Q: The target is a bacterial protein containing a peptide chain release factor domain: MLEKLAHMERKYLELRDQMMDPDIISDNKRSIQISKDLSGLQTIYDLYQQYKQAHQLKKEAQEMIDTEKDFEMVDMAKEQLKESEARIQDLESKIKVALLPKDPNDEKNIYLEIRPAAGGNEAGLFAAELLRMYLGYAAKK

The starting binder is a nanobody, numbered sequentially along its chain: DVQLVESGGGLVQPGGSLRLSCAASESSIRLYNLAWYRQGPGEQRELVAVIWPNGKTAYADSVKGRFTISRDNAKNMVYLLMSNLRPEDTAVYYCNRLFARPWGQGTQVTVSS

Co-folded model of the target and the binder:
Amino acid sequence: MLEKLAHMERKYLELRDQMMDPDIISDNKRSIQISKDLSGLQTIYDLYQQYKQAHQLKKEAQEMIDTEKDFEMVDMAKEQLKESEARIQDLESKIKVALLPKDPNDEKNIYLEIRPAAGGNEAGLFAAELLRMYLGYAAKK
Amino acid sequence: DVQLVESGGGLVQPGGSLRLSCAASESSIRLYNLAWYRQGPGEQRELVAVIWPNGKTAYADSVKGRFTISRDNAKNMVYLLMSNLRPEDTAVYYCNRLFARPWGQGTQVTVSS
Repeated sequence: MLEKLAHMERKYLELRDQMMDPDIISDNKRSIQISKDLSGLQTIYDLYQQYKQAHQLKKEAQEMIDTEKDFEMVDMAKEQLKESEARIQDLESKIKVALLPKDPNDEKNIYLEIRPAAGGNEAGLFAAELLRMYLGYAAKK
Repeated sequence: DVQLVESGGGLVQPGGSLRLSCAASESSIRLYNLAWYRQGPGEQRELVAVIWPNGKTAYADSVKGRFTISRDNAKNMVYLLMSNLRPEDTAVYYCNRLFARPWGQGTQVTVSS
């Protein structure tokens, strides 16, 4: 699941970066296709960003519980921890649904084949940062 | 990824008030735990106040009742309203995501008669 989400995120970011290219923006046929592809990835991208953020908030809550002695700060961190854990479970369920084919006909029309990007895109800058996050997350599992 | 810049520091008399501001470079700070820290002369940096995404707040005992952290997600701003200031509040104040690095330049607050 996480590997597929990371791949779809990379694809989304690559397409978004292409929309910043003046040559692509001026090409109506190309820009329309990229906009359609972005729309097809939008829900998964948004859910994955929320998922990563919920995990970050959980991590920060746990660190505050472990390191702070102020009773009010620890008590609020315990509340945040519970909220973050519940949010993570909710997001995992929504992500699983969003990754499933909903209809065989819709699958044929909506299921985008994820192809390797052509060489020379800027995804490399983001890939290093995403790999670091992915390796840290995967190590905990 | 999110850069935060502090401002609003200055010289103030004991018992006075001051509002610090923190401007974010990103459009969406609403999901972050945001914090103010301070470091007095020769002291270690300490956590002063935290604001969570749900709007709840917590404060160090030394400032409880005198300081108020707030956020304006529409303007990407975090504030620290300081009242009834004391000489021991003299410090460089920093705004950041909770536990994040690196630190900005901070803003100097000096409480002196």

How does it sit?

A: The structures and binding outcomes here are all computer predictions, not measurements. The nanobody lies against a mostly helical surface rich in acids and methionines. Its CDR1 touches the target's Gln53 and Glu60, CDR2 covers Met64, Met73 and Met76, and CDR3 lies over Glu60, Glu63 and Met64.

Q: Identify the impact of A58M+R97Q+F99Y on binding strength.

A: Predicted binding strength decreases. In the template, the best design so far, Ala58 in CDR2 touches the target's Glu72 and Met73. In CDR3, Arg97 forms a salt bridge with Glu60, and Phe99 rests on Glu60, Glu63 and Met64. The variant cannot be placed reliably, and no single mutation can be blamed.

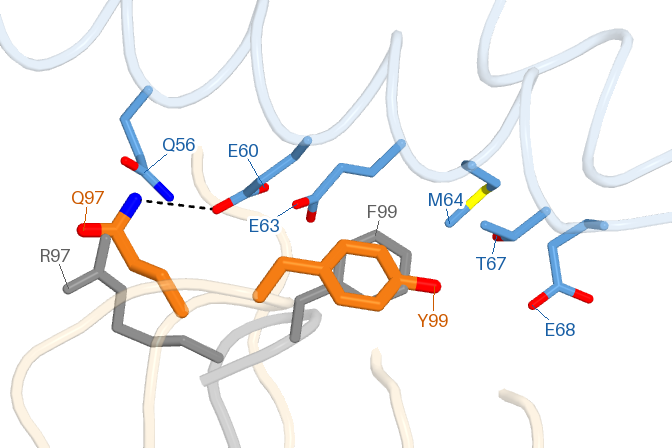
F99Y and R97Q near the target's Glu60, Glu63 and Met64, with old side chains gray, new ones orange and target residues blue. Here and below, any dashes link polar atoms that lie close in one sampled model; the description keeps to bonds found in a majority of the models.

Q: Before I order N33D, does it hurt binding?

A: Yes, binding is predicted to suffer. Asn33 in CDR1 hydrogen-bonds to the target's Glu60. The variant's position is uncertain, but aspartate would plausibly replace a hydrogen-bond donor with a repelling charge.

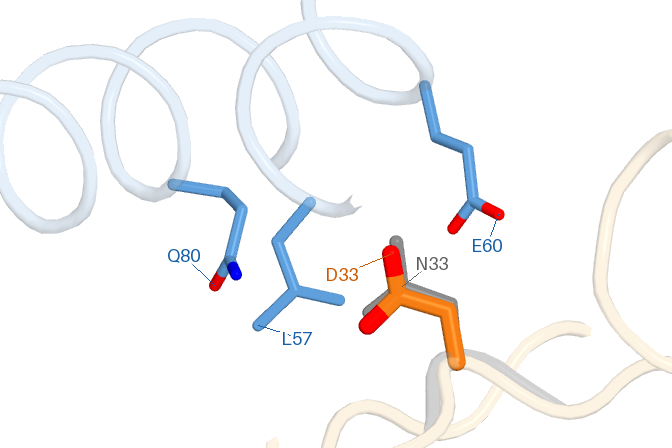
N33D laid onto the earlier pose, with the target's Leu57, Glu60 and Gln80.

Q: Is L98Y worth synthesizing for tighter binding?

A: Probably not; predicted binding looks unchanged, so the template stays. Leu98 in CDR3 lies against the target's Glu60 and Met64. With no dependable pose for the variant, what tyrosine does there is unclear.

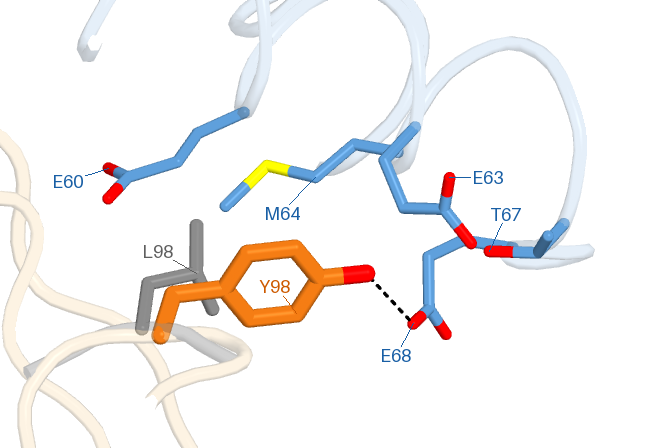
L98Y with the target's Glu60, Glu63 and Met64.

Q: What does N33R do to binding?

A: It weakens predicted binding. Arginine might seem a natural partner for the target's Glu60, but no trustworthy pose emerges. Since both charges fare worse, the site may prefer asparagine's compact, neutral amide.

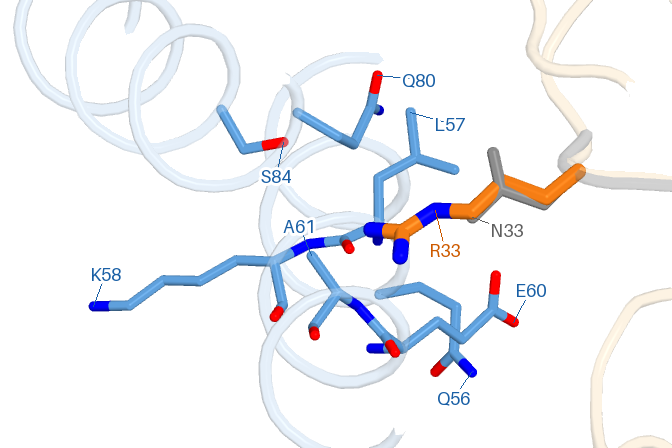
N33R laid onto the earlier pose, with the target's Leu57, Glu60 and Gln80.

Q: How does F99G affect binding strength?

A: Computed binding strength decreases. Glycine removes the ring covering the target's Glu60, Glu63 and Met64, and may loosen CDR3. Lost packing is a likely cause, though the variant's placement is unresolved.

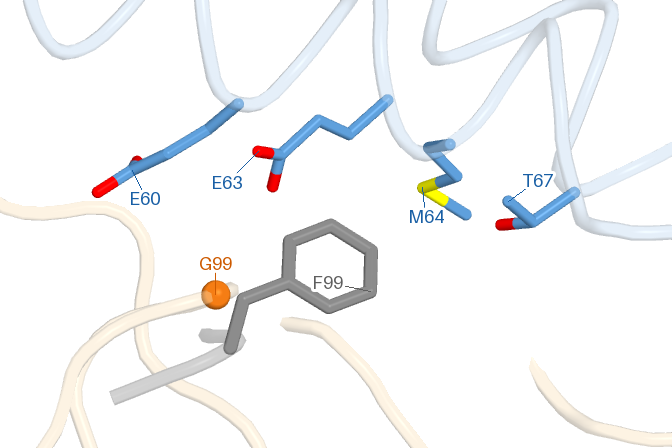
F99G with the target's Glu60, Glu63 and Met64.

Q: Before L98H goes on the order sheet, does it hurt binding?

A: Yes, the prediction is that it does. The more polar histidine may be a poorer neighbour than leucine for the target's Met64, but the pose is too uncertain to show this.

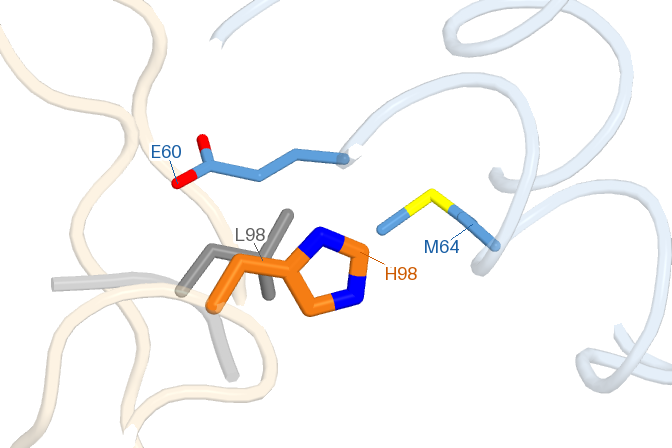
L98H with the target's Glu60 and Met64.

Q: Is F99Y alone worth synthesizing?

A: Yes, likely worth it: predicted binding is far stronger, and this becomes the template. Tyr99 keeps the ring's contacts with the target's Glu60, Glu63 and Met64, while its hydroxyl adds a hydrogen bond to Glu68, probably anchoring CDR3. The binder's Val50, Tyr59 and Asp61 also gain contacts, although its Arg97 and Lys64 each lose a salt bridge. The first round evidently masked a useful mutation.

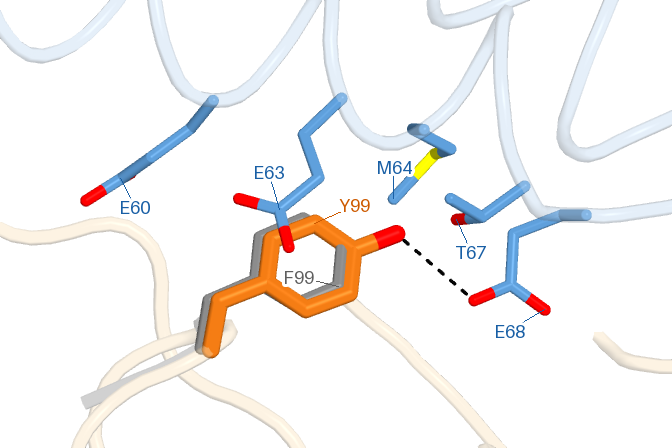
F99Y with the target's Glu60, Glu63, Met64 and Glu68.

Q: What does W52F do to binding?

A: It strengthens predicted binding and joins F99Y in the template. In CDR2, phenylalanine touches the same target residues as tryptophan: Met64, Met76 and Gln80. The binder's Ala58 and Tyr59 lose contacts with Glu72, so the contacts don't explain the gain. The smaller ring may simply fit more easily.

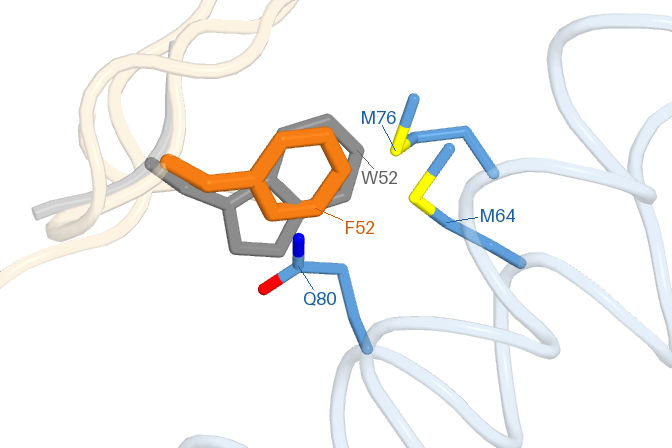
W52F with the target's Met64, Met76 and Gln80.

Q: Identify the impact of L31I+A58P+L98A.

A: Modelled binding strength decreases. Ile31 in CDR1 keeps the backbone hydrogen bond to the target's Gln53, and Pro58 adds Glu72 to its contacts with Met73 and Met76. Ala98, however, hardly reaches Glu60 and Met64, where leucine sat snugly. That loss could outweigh the gains, but the three effects cannot be separated.

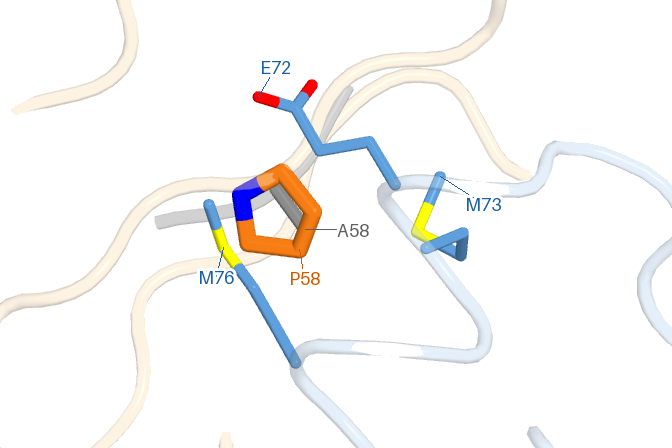
A58P with the target's Glu72, Met73 and Met76.

Q: Before I order N54D, does it hurt binding?

A: Yes, predicted binding suffers. Asn54 in CDR2 hydrogen-bonds to the target's Glu83. Aspartate bonds to Gln80 instead and leaves a negative charge near Glu83. In this template, the repulsion seems to cost more than the binder's Lys56 recovers through a new salt bridge to Glu83.

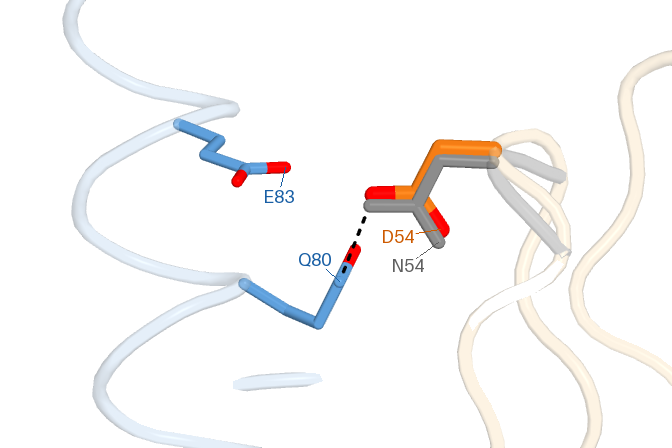
N54D with the target's Gln80 and Glu83.

Q: Is F52S worth making for tighter binding?

A: Probably not; binding is predicted to stay about the same, and Phe52 remains. Serine loses the target's Met64 and only grazes Met76 and Gln80, while the binder's Asn54 lets go of Glu83. Neighbours may compensate: Asn33 bonds to Gln80, Val50 reaches Met76 and Ala58 regains Glu72.

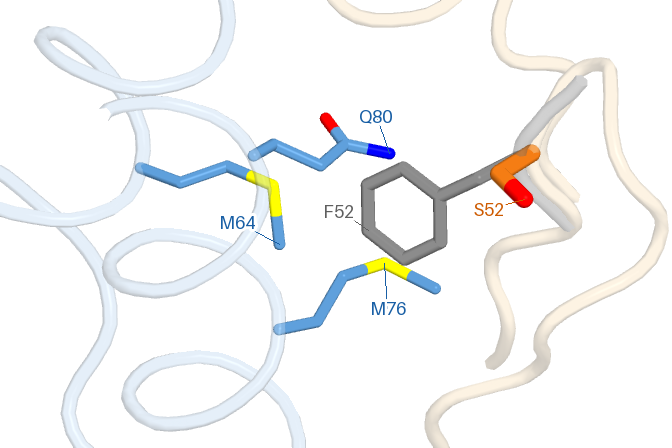
F52S with the target's Met64, Met76 and Gln80.

Q: What does L31E do to binding?

A: Nothing notable; predicted binding holds steady, and the template keeps Leu31. Either residue hydrogen-bonds to the target's Gln53 through its backbone, which probably explains why the side chain matters little.

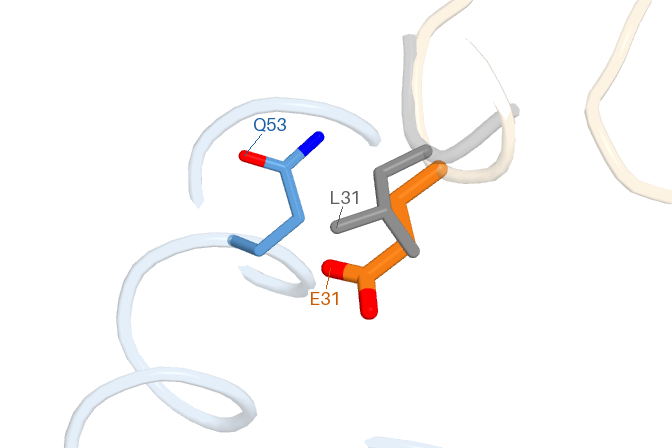
L31E with the target's Gln53.

Q: How does Y99E affect binding strength?

A: Predicted binding strength falls sharply. Glutamate gives up the ring's packing against the target's Glu60, Glu63 and Met64, along with the hydrogen bond to Glu68. It also brings a negative charge close to Glu63, so repulsion probably compounds the loss.

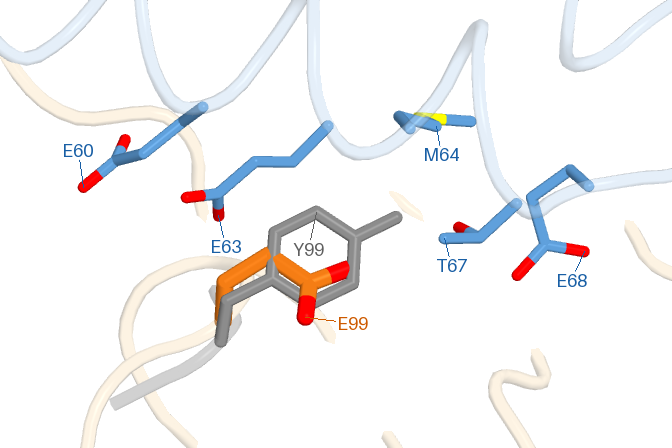
Y99E with the target's Glu60, Glu63, Met64 and Glu68.

Q: Before I order L98H on the current template, does it hurt binding?

A: Yes, predicted binding suffers badly. His98 still touches the target's Glu60 but loses Met64, and the neighbouring Tyr99 loses Met64 too. Histidine appears to disturb how CDR3 covers this methionine. Bulk alone is an unlikely cause, since tyrosine was tolerated in the starting design.

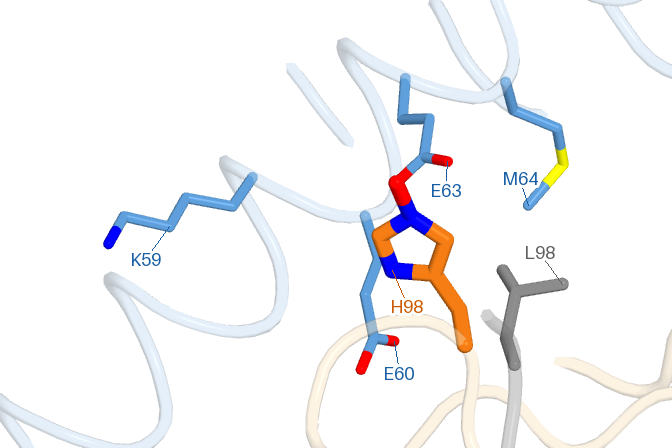
L98H with the target's Glu60, Glu63 and Met64.

Q: Is A58L worth synthesizing?

A: No, it is predicted to bind far worse. Ala58 nestles against the target's Met73 and Met76. Leucine suits methionines chemically, but there may be no room for it. Crowding remains an inference, because the variant has no reliable pose.

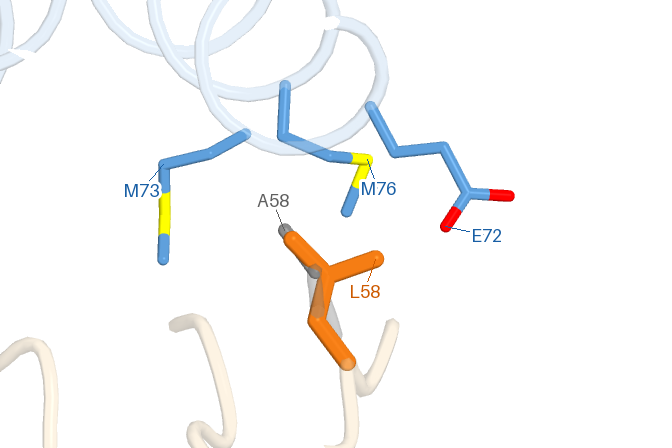
A58L with the target's Glu72, Met73 and Met76.

Q: What does V50E do to binding?

A: It greatly weakens predicted binding. Val50 in CDR2 only brushes the target's Met64. Glutamate makes fuller contact, but burying a charge against a nonpolar side chain is probably costly. The binder's Phe52 also loses Met64, Ala58 loses Met76 and framework Leu47 loses Glu68.

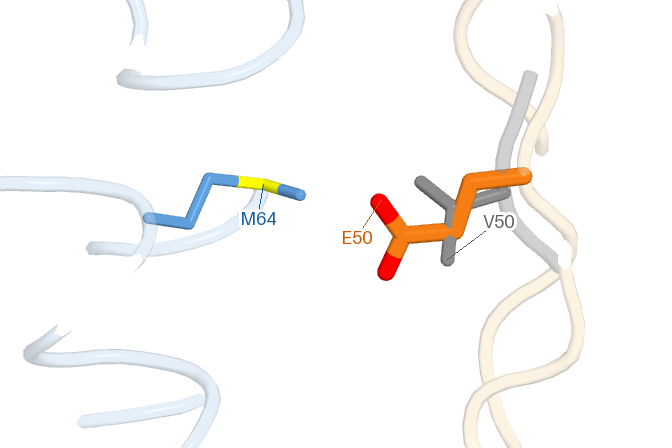
V50E with the target's Met64.

Q: Identify the impact of P53V+N54D+Y59R.

A: Predicted binding strength increases, and all three CDR2 mutations enter the template. Val53 touches the target's Leu57, as proline did. Asp54 again bonds to Gln80 while sitting near Glu83. Tyr59 only skimmed Asp70 and Met73, whereas Arg59 makes a salt bridge and a backbone hydrogen bond with Glu72, which the binder's Lys64 releases. Framework Asp61 gains a hydrogen bond to the backbone of the target's Phe71. Since N54D alone was unfavourable, Val53, Arg59 or the combination presumably supplies the gain, but no variant separates them.

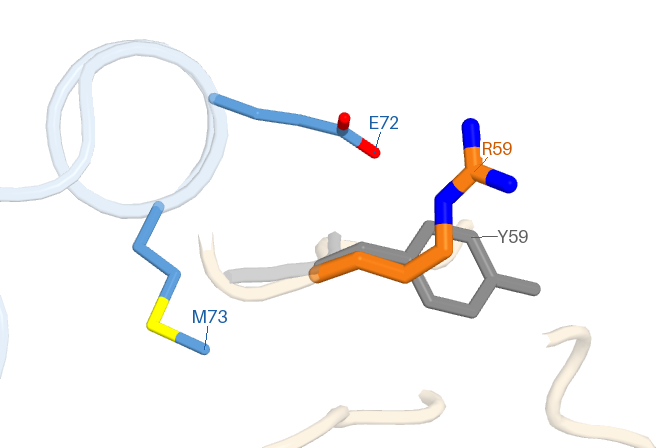
Y59R with the target's Glu72 and Met73.

Q: Before I order F52S on this template, does it hurt binding?

A: No, it is predicted to be essentially neutral, so Phe52 stays. Serine keeps only a faint touch on the target's Met76, losing Met64 and Gln80, and the binder's Asp54 and Lys56 each lose a contact. Once more, Asn33 picks up Gln80 and Val50 reaches Met76, perhaps making up the difference.

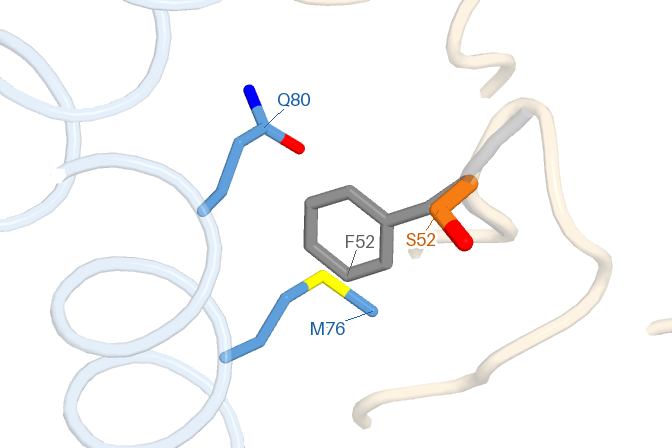
F52S with the target's Met76 and Gln80, the old binder laid onto the new pose.

Q: Which design comes out best overall?

A: The one carrying W52F+P53V+N54D+Y59R+F99Y, which has a confidently modelled interface and is predicted to bind far better than the start: DVQLVESGGGLVQPGGSLRLSCAASESSIRLYNLAWYRQGPGEQRELVAVIFVDGKTARADSVKGRFTISRDNAKNMVYLLMSNLRPEDTAVYYCNRLYARPWGQGTQVTVSS

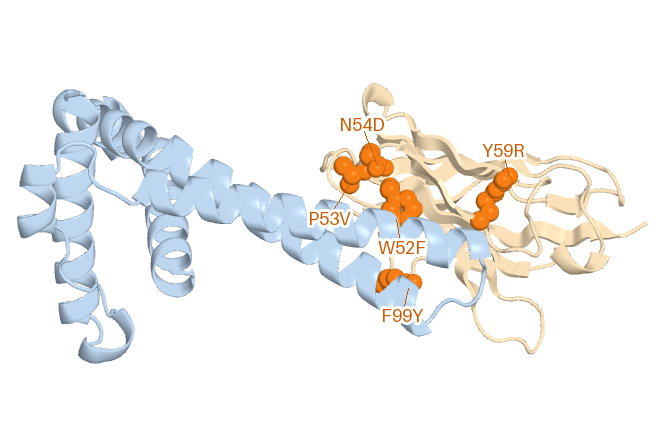
The final complex, with the target pale blue, the binder pale orange and side chains that differ from the start as orange spheres.

Q: What does this target want from a binder?

A: The predictions favour covering its methionines with uncharged side chains and hydrogen-bonding to the acids around them. The clearest preference is tyrosine at binder position 99, with its ring over the target's Glu60, Glu63 and Met64 and its hydroxyl reaching Glu68. Beside it, leucine at 98 fares better than histidine, and neutral Asn33 suits the target's Glu60.

In CDR2, they favour nonpolar Val50 by the target's Met64 and small Ala58 against Met73 and Met76. Position 52 does better with phenylalanine than tryptophan, yet tolerates serine. The binder's Lys56 and Arg59 pair with the target's Glu79, Glu83 and Glu72, though Arg59 is supported only together with Val53 and Asp54. Position 31 binds through its backbone and looks permissive.

The predictions argue against either charge at binder position 33, glutamate at 50 or 99, glycine at 99, leucine at 58, and aspartate at 54 as a lone mutation.